Side Chains at the Surface of a DM2 Domain: A Nanobody Seminar

The surface we looked at was a patch of helices and loops on a DM2 domain-containing protein from Limnohabitans sp. 2KL-51. Part of it was greasy, part was positively charged, and a flexible loop near the start of the chain ran along one edge. The binder was a nanobody, which reached this patch with its three variable loops, the CDRs. Every structure and every verdict on binding here was computed; none was measured at the bench.

The target sequence was: MDGNSRLLIPSIPLSLVVGEMPLTRIEVVSKIWTYVKKHDLQDKTDRRCIISDNKLFAIFGKPKVTMFEMAGLIGKHLK

The starting nanobody, our first current lead, was: QVQLQESGGGLVQPGGSLRLSCAASGTIFGMNLLGWYRQAPGKERELVASIMFGDSPDYAESVEGRFTISRDNVKNTLYLQMNSLKPEDTAMYYCRDFIENSWGQGTQVTVSS

Backbone model:
């Protein structure tokens, strides 16, 4: 059975951004990007970087996160 | 915005193979969060395969072991290698960008004798 297509349960901090329903890992990343764009959280000079607000900081543990490292950082927030 | 163009669909006999391509343009980073969906007549669009940064592919159970998703980051192209095709795989296949929530126009795959 494949890990990325399976439904996973978000942690409490992650659920504040993506909702509480179980979802696949790719859907979590997609919803985080929707949140980022809605709140204008992309870095102005490097659009591949996300500037954490309070909710994202609770998830990422970092004030600035590249799109490349995001998938690894959300892993501990999905069961 | 990203533009997605699928190609490679066609008519194939059961047991045959096809390779679909999704050329992505207009994006500065979205090639690394793409997936393939399909929609058969009268059914809902379903996720078939997806790939994230770091090449951790995911597959629907119905295609696992038969389909392989891959990416060429130099050409900004996503591929779906479809082997051991069955009539049940007949559908319009779509590429999706999960960052911009954009879809291509689709490419028809028909598996029939």
């Amino acid at each position: 059975m494949d890990g990325n297509s399976r439904l996973l349960i978000p942690s409490i901090p992650l659920s504040l951004v993506v909702g509480e329903m179980p979802l696949t890992r790719i859907e979590v990343v997609s919803k985080i990007w929707t949140y980022v764009k809605k709140h204008d959280l992309q870095d102005k000079t490097d659009r591949r970087c996300i500037i954490s607000d309070n909710k994202l900081f609770a998830i990422f543990g970092k004030p600035k996160v590249t799109m490349f490292e995001m998938a690894g950082l959300i892993g501990k927030h999905l069961k | 915005q990203v533009q997605l163009q699928e190609s490679g669909g066609g008519l194939v006999q059961p047991g045959g193979s096809l390779r679909l391509s999704c050329a992505a343009s207009g994006t500065i980073f979205g090639m690394n969060l793409l997936g393939w969906y399909r929609q058969a007549p009268g059914k809902e669009r379903e996720l078939v395969a997806s790939i994230m940064f770091g090449d951790s592919p995911d597959y629907a159970e119905s295609v696992e072991g038969r389909f392989t998703i891959s990416r060429d980051n130099v050409k900004n192209t996503l591929y779906l290698q479809m082997n051991s095709l069955k009539p049940e795989d007949t559908a319009m296949y779509y590429c999706r960008d999960f960052i911009e929530n954009s879809w291509g126009q689709g490419t028809q795959v028909t598996v029939s004798s």

Both chains were numbered sequentially from their first residue. On the target, I26, V29, W33, M67 and F68 supplied the greasy surface, R25, K37, R47 and R48 the positive charge, and G3, N4 and S5 the edge loop. Each mutant was built from the current lead, and replaced it only if predicted to bind better.

The first mutant carried L33M in CDR1 and S50Y in CDR2. L33 had sat against the target's I26 and V29, while S50 had only grazed I26. Computationally, the binder carrying L33M and S50Y bound unfavorably compared with the current lead. The model settled on no reliable placement for either new side chain. One plausible reason is size: tyrosine is far bulkier than the serine it replaced.

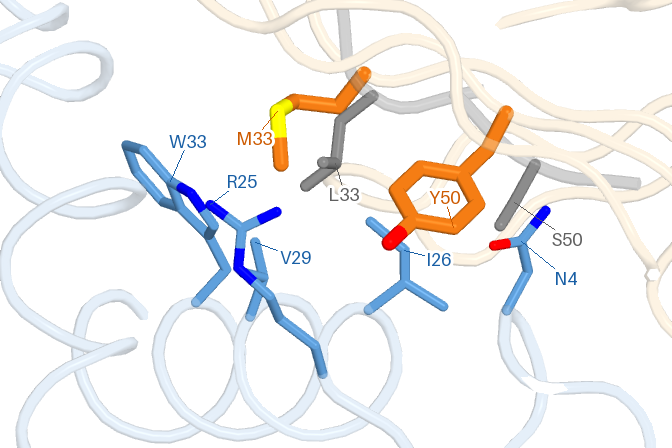
Close-up of L33M and S50Y near target residues N4, R25, I26, V29 and W33, with old side chains in gray, new ones in orange and the target in blue. In every panel, a dashed line is a polar contact in that particular model; the text follows the consensus of the predictions, so the two can differ.

Next came Y59R in CDR2 with F98L in CDR3. The backbone of Y59 had hydrogen-bonded to the target's S5. F98 had pressed its ring against I26 and S30, and its backbone had bonded to S30. In comparison to the current lead, this mutant showed a large predicted loss of affinity for the target. Its new contacts could not be read with confidence. Leucine has no aromatic ring, which may have weakened the greasy contact at 98, but the two mutations were never separated.

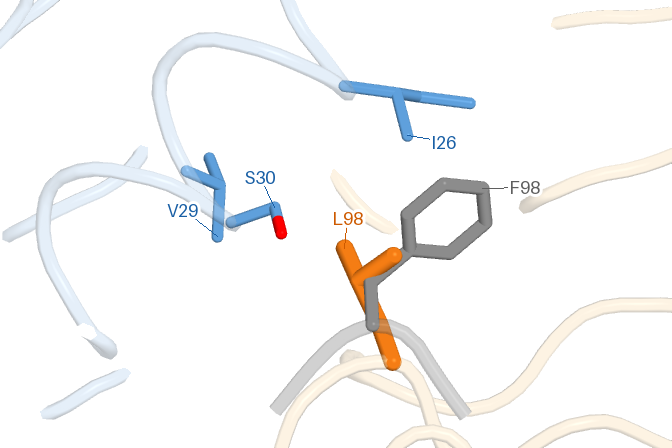
Close-up of F98L, with target residues I26, V29 and S30.

The third mutant combined I28S in CDR1 and I51L in CDR2. I28 had come only marginally near the target's R47, and I51 had held no lasting contact. Built from the current lead, this variant was predicted to be the weaker binder, by a plain margin. Neither new residue had a dependable pose, and the slight contacts beforehand did not explain the loss.

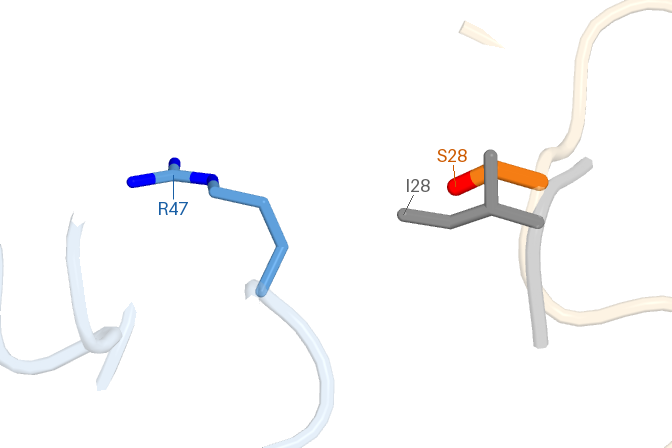
Close-up of I28S beside target residue R47.

Y59R then returned, this time with E100V in CDR3. Y59 still offered its backbone bond to S5, and E100 formed a salt bridge with the target's K37. Looking at Y59R with E100V, the predicted binding verdict was strongly unfavorable. The modelled contacts were again unclear. Valine carries no charge, so it could not have kept the pairing with K37, a likely part of the cost.

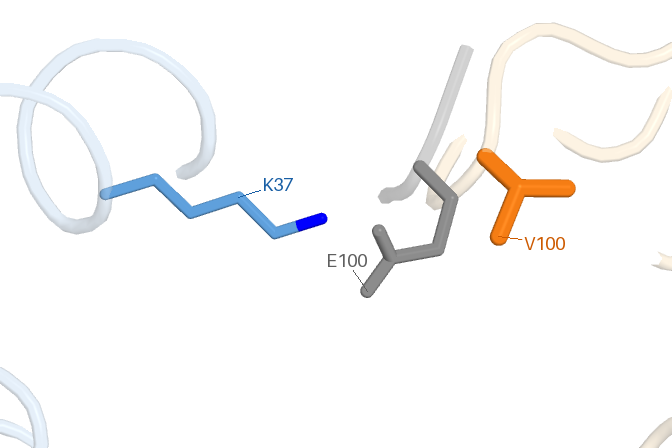
Close-up of E100V, with target residue K37.

The next pair was F29D in CDR1 and D58V in CDR2. F29 had lain against the target's R47, R48 and M67. D58 had touched G3 and N4, and its side chain had hydrogen-bonded to N4, including N4's backbone. The binder bearing F29D and D58V was predicted to engage the target less tightly than the current lead did. No trustworthy new contacts emerged. Valine cannot hydrogen-bond through its side chain, so the loss at 58 probably mattered; the part played by F29D stayed open.

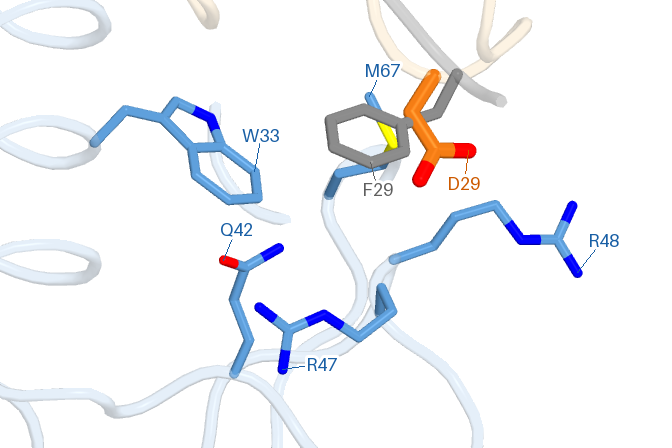
Close-up of F29D, the variant laid onto the earlier design's pose, with target residues W33, Q42, R47, R48 and M67.

Position 58 came up again as D58Y, alongside S56D, both in CDR2. S56 had lightly brushed N4, while D58 held its contacts with G3 and N4. Computationally, the binder carrying S56D and D58Y bound far less favorably than the current lead. The new pose was too uncertain to interpret. Tyrosine is larger than aspartate and lacks its negative charge, so it was probably a poor substitute beside N4.

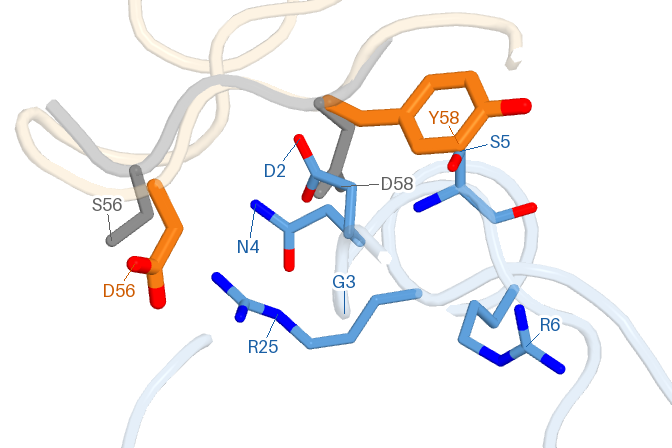
Close-up of S56D and D58Y, the variant laid onto the earlier design's pose, with target residues D2, G3, N4, S5, R6 and R25.

Still in CDR2, the next mutant carried S50R and F53Y. S50 had skimmed I26, and F53 had rested on the target's M67 and F68. In comparison to the current lead, it showed a large predicted loss of affinity for the target. The model gave no firm view of either replacement. Arginine is big and charged, an unpromising neighbor for greasy I26, though F53Y could also have contributed.

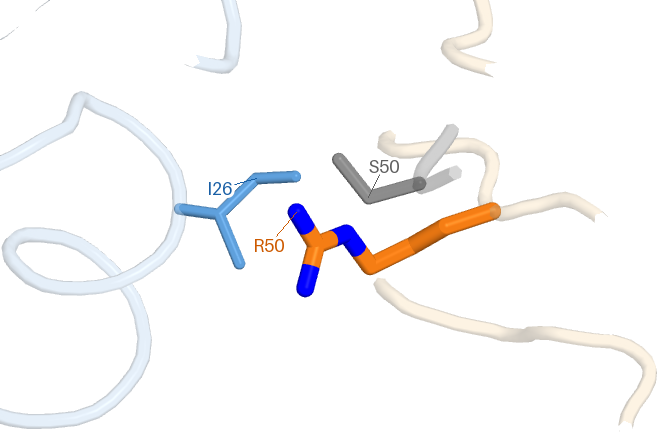
Close-up of S50R, with target residue I26.

Then came F29E in CDR1 with S50N in CDR2. F29 had covered R47, R48 and M67, and S50 had made only its faint contact with I26. Built from the current lead, this variant was predicted to be much the stronger binder, and it became the new current lead. E29 itself only just reached R48, but N50 hydrogen-bonded to N4 and lay against I26, while the binder's M31 gained contacts with R48 and M67. Asparagine's polar side chain plausibly helped at N4, although the gain belonged to the pair.

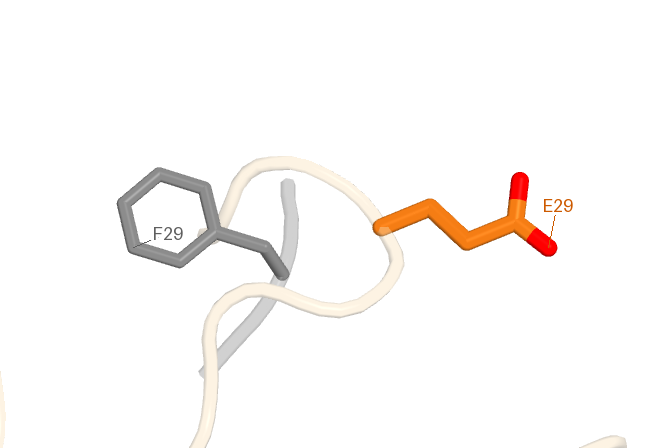
Close-up of F29E, the old binder laid onto the new pose, with no target residue close enough to be drawn.

From that lead, the next mutant carried M31Q in CDR1 and I99V in CDR3. M31 had touched W33, R48 and M67. I99 had sat on W33, with its backbone bonded to K37. Looking at M31Q with I99V, the predicted binding verdict was favorable, by a plain margin, and this mutant took over as the current lead. Q31 had no lasting contact, and V99 kept W33 but not the backbone bond. Elsewhere, I28 now met R48, and E29 reached W33 and K37. Opposite charges at E29 and K37 may have helped offset the lost contacts.

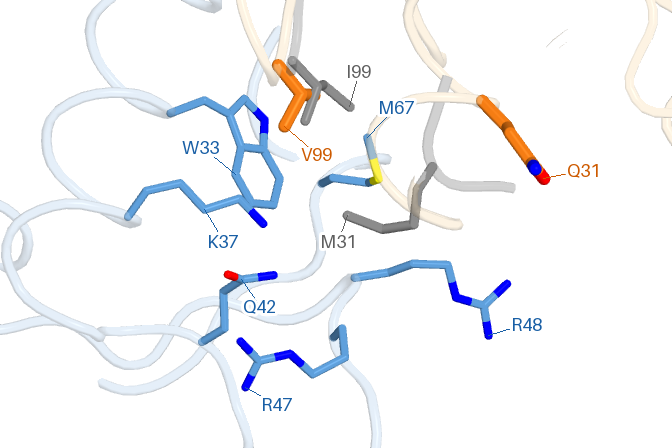
Close-up of M31Q and I99V, with target residues W33, K37, Q42, R47, R48 and M67.

E29D in CDR1 and F53L in CDR2 followed. In the new lead, E29 formed a salt bridge with K37, hydrogen-bonded to Q42 and touched W33 and M67; F53 lay on F68. The binder bearing E29D and F53L was predicted to engage the target far less tightly than the current lead did. D29 paired with R47 instead, L53 stayed on F68, and M52 lost R25 and I26. Aspartate is shorter than glutamate, which may be why the contacts around K37 were not kept.

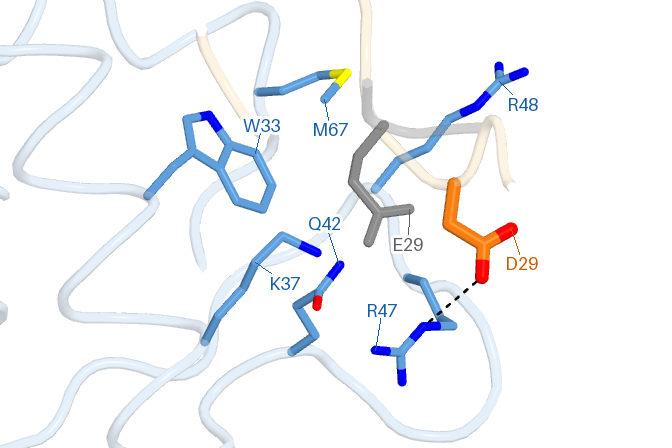
Close-up of E29D, with target residues W33, K37, Q42, R47, R48 and M67.

The next mutant joined D58T in CDR2 to V99M in CDR3. D58 had bonded to N4's backbone and touched G3, and V99 had rested on W33. Computationally, the binder carrying D58T and V99M bound far less favorably than the current lead. Its new contacts could not be assigned. Threonine is polar but uncharged, so losing aspartate's charge was a reasonable suspect, with V99M a possible accomplice.

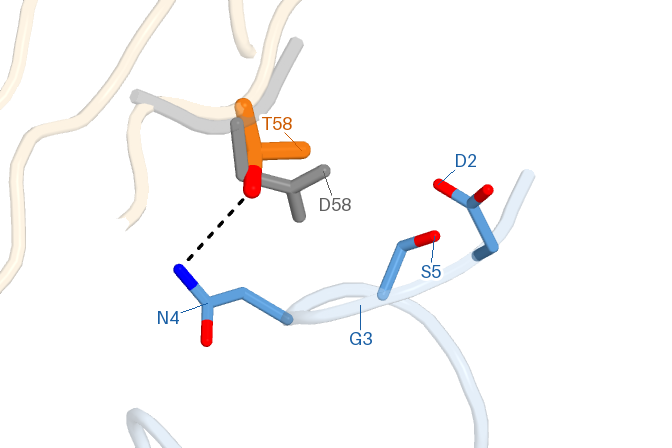
Close-up of D58T, with target residues D2, G3, N4 and S5.

Two CDR1 mutations came next, E29V and N32Q. E29 had its salt bridge with K37 and its bond to Q42; N32 sat against M67 and F68. In comparison to the current lead, this mutant showed a large predicted loss of affinity for the target. V29 held no steady contact, Q32 only brushed M67, and D58 let go of G3. An uncharged valine could not replace glutamate's pairing with K37, a likely contributor.

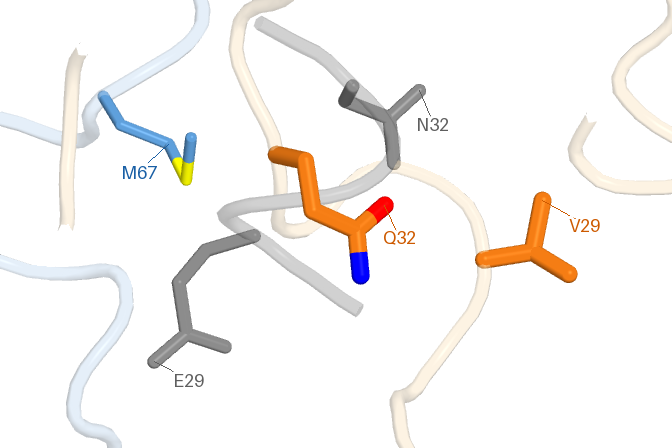
Close-up of E29V and N32Q, the old binder laid onto the new pose, with target residue M67.

Position 32 was then changed to leucine, N32L, together with N50S in CDR2. N32 had touched M67 and F68, and N50 had hydrogen-bonded to N4. Built from the current lead, this variant was predicted to be much the weaker binder. L32 kept both neighbors and added W33, so contact at 32 did not explain the result. S50 merely grazed N4 and I26, E29 lost its packing against K37, and M52 left I26. Serine's smaller side chain may have been too short to hold N4.

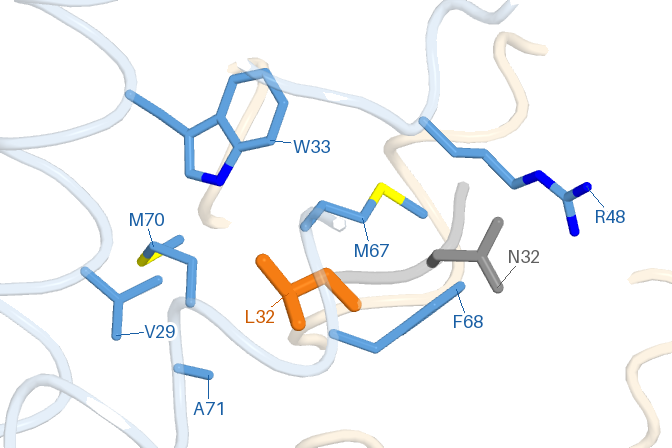
Close-up of N32L, with target residues V29, W33, R48, M67, F68, M70 and A71.

L33F in CDR1 and N50G in CDR2 were paired next. L33 had lain on I26, and N50 had held N4. Looking at L33F with N50G, the predicted binding verdict was strongly unfavorable. Neither position had a dependable new pose. Glycine has no side chain with which to replace asparagine's bond, though the bulkier phenylalanine may also have fitted badly.

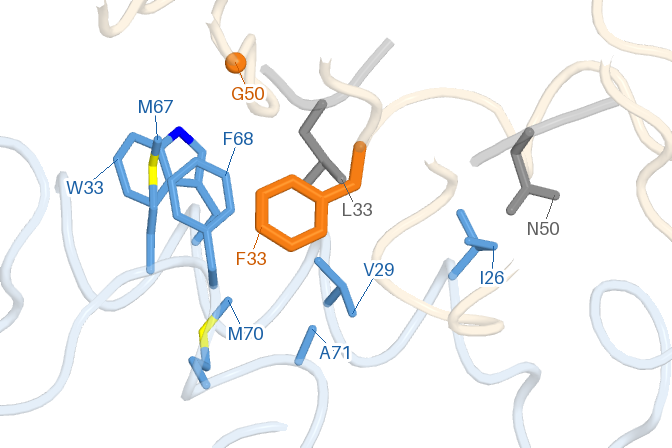
Close-up of L33F and N50G, with target residues I26, V29, W33, M67, F68, M70 and A71.

The following mutant carried T27S in CDR1 and F98Y in CDR3. T27 had no steady contact; F98 touched I26 and S30 and bonded to S30 through its backbone. The binder bearing T27S and F98Y was predicted to engage the target far less tightly than the current lead did. Y98 reproduced every contact of F98, and S27 remained clear of the target. The losses lay elsewhere, in N50's bond to N4 and M52's hold on R25 and I26, and the contacts did not show why.

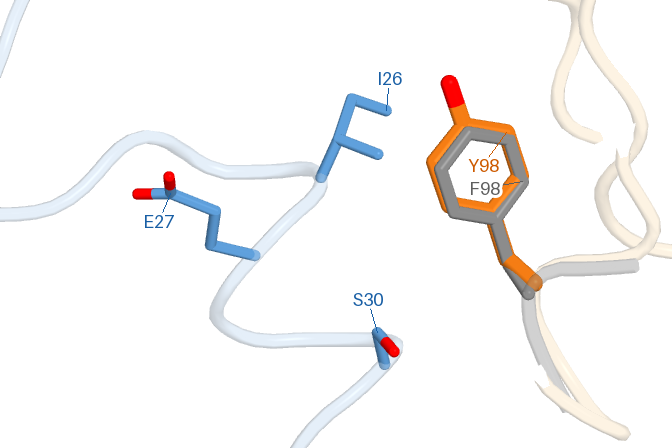
Close-up of F98Y, with target residues I26, E27 and S30.

Last came E29F in CDR1 and M52F in CDR2. E29 had paired with K37, and M52 had nestled against R25, I26 and V29. Computationally, the binder carrying E29F and M52F bound far less favorably than the current lead. The modelled contacts were not reliable enough to read. Phenylalanine has no charge to offer K37, which probably hurt, while the effect of M52F alone remained unknown.

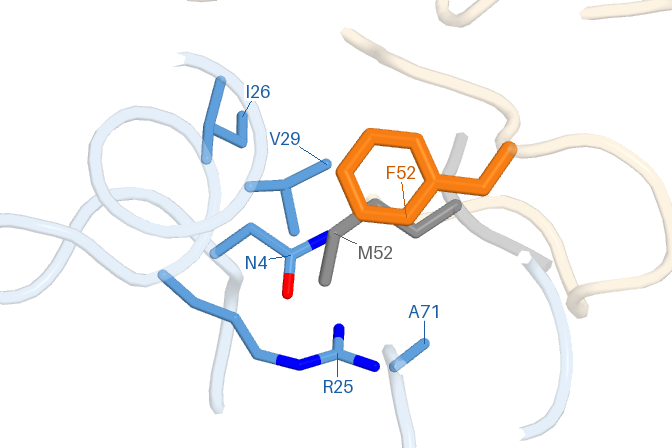
Close-up of M52F, with target residues N4, R25, I26, V29 and A71.

The overall best was therefore the lead carrying F29E, S50N, M31Q and I99V, predicted to bind far better than the starting nanobody, with moderate confidence in its interface.

The final sequence was: QVQLQESGGGLVQPGGSLRLSCAASGTIEGQNLLGWYRQAPGKERELVANIMFGDSPDYAESVEGRFTISRDNVKNTLYLQMNSLKPEDTAMYYCRDFVENSWGQGTQVTVSS

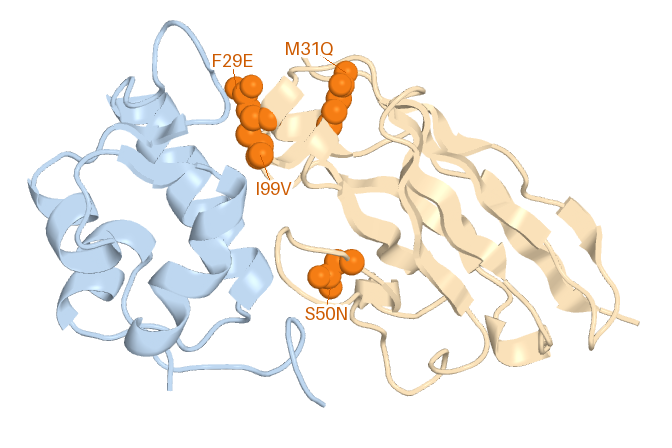
The whole final complex, target in pale blue and binder in pale orange, with the side chains that differ from the start shown as orange spheres.

So what did this target want from a binder? The predictions favored negative charge facing its basic residues: E29 and E100 toward K37, D55 toward R25. At 29, glutamate was preferred in the pairs tried; aspartate, valine and phenylalanine all came with losses. Along the edge loop, they favored aspartate at 58 and asparagine at 50, both bonded to N4. Valine, tyrosine and threonine accompanied losses at 58, as did tyrosine, arginine, serine and glycine at 50.

Over the greasy surface, they favored keeping L33 and M52 by I26, F53 by F68, F98 by I26 and S30, and a compact V99 on W33. N32 was also best left alone, even though leucine there kept its contacts. The things to avoid were uncharged residues opposite K37, bulk at position 50, and the assumption that a preserved contact means preserved binding. Because every mutant carried two mutations, these remain preferences of the model, and each would need testing on its own.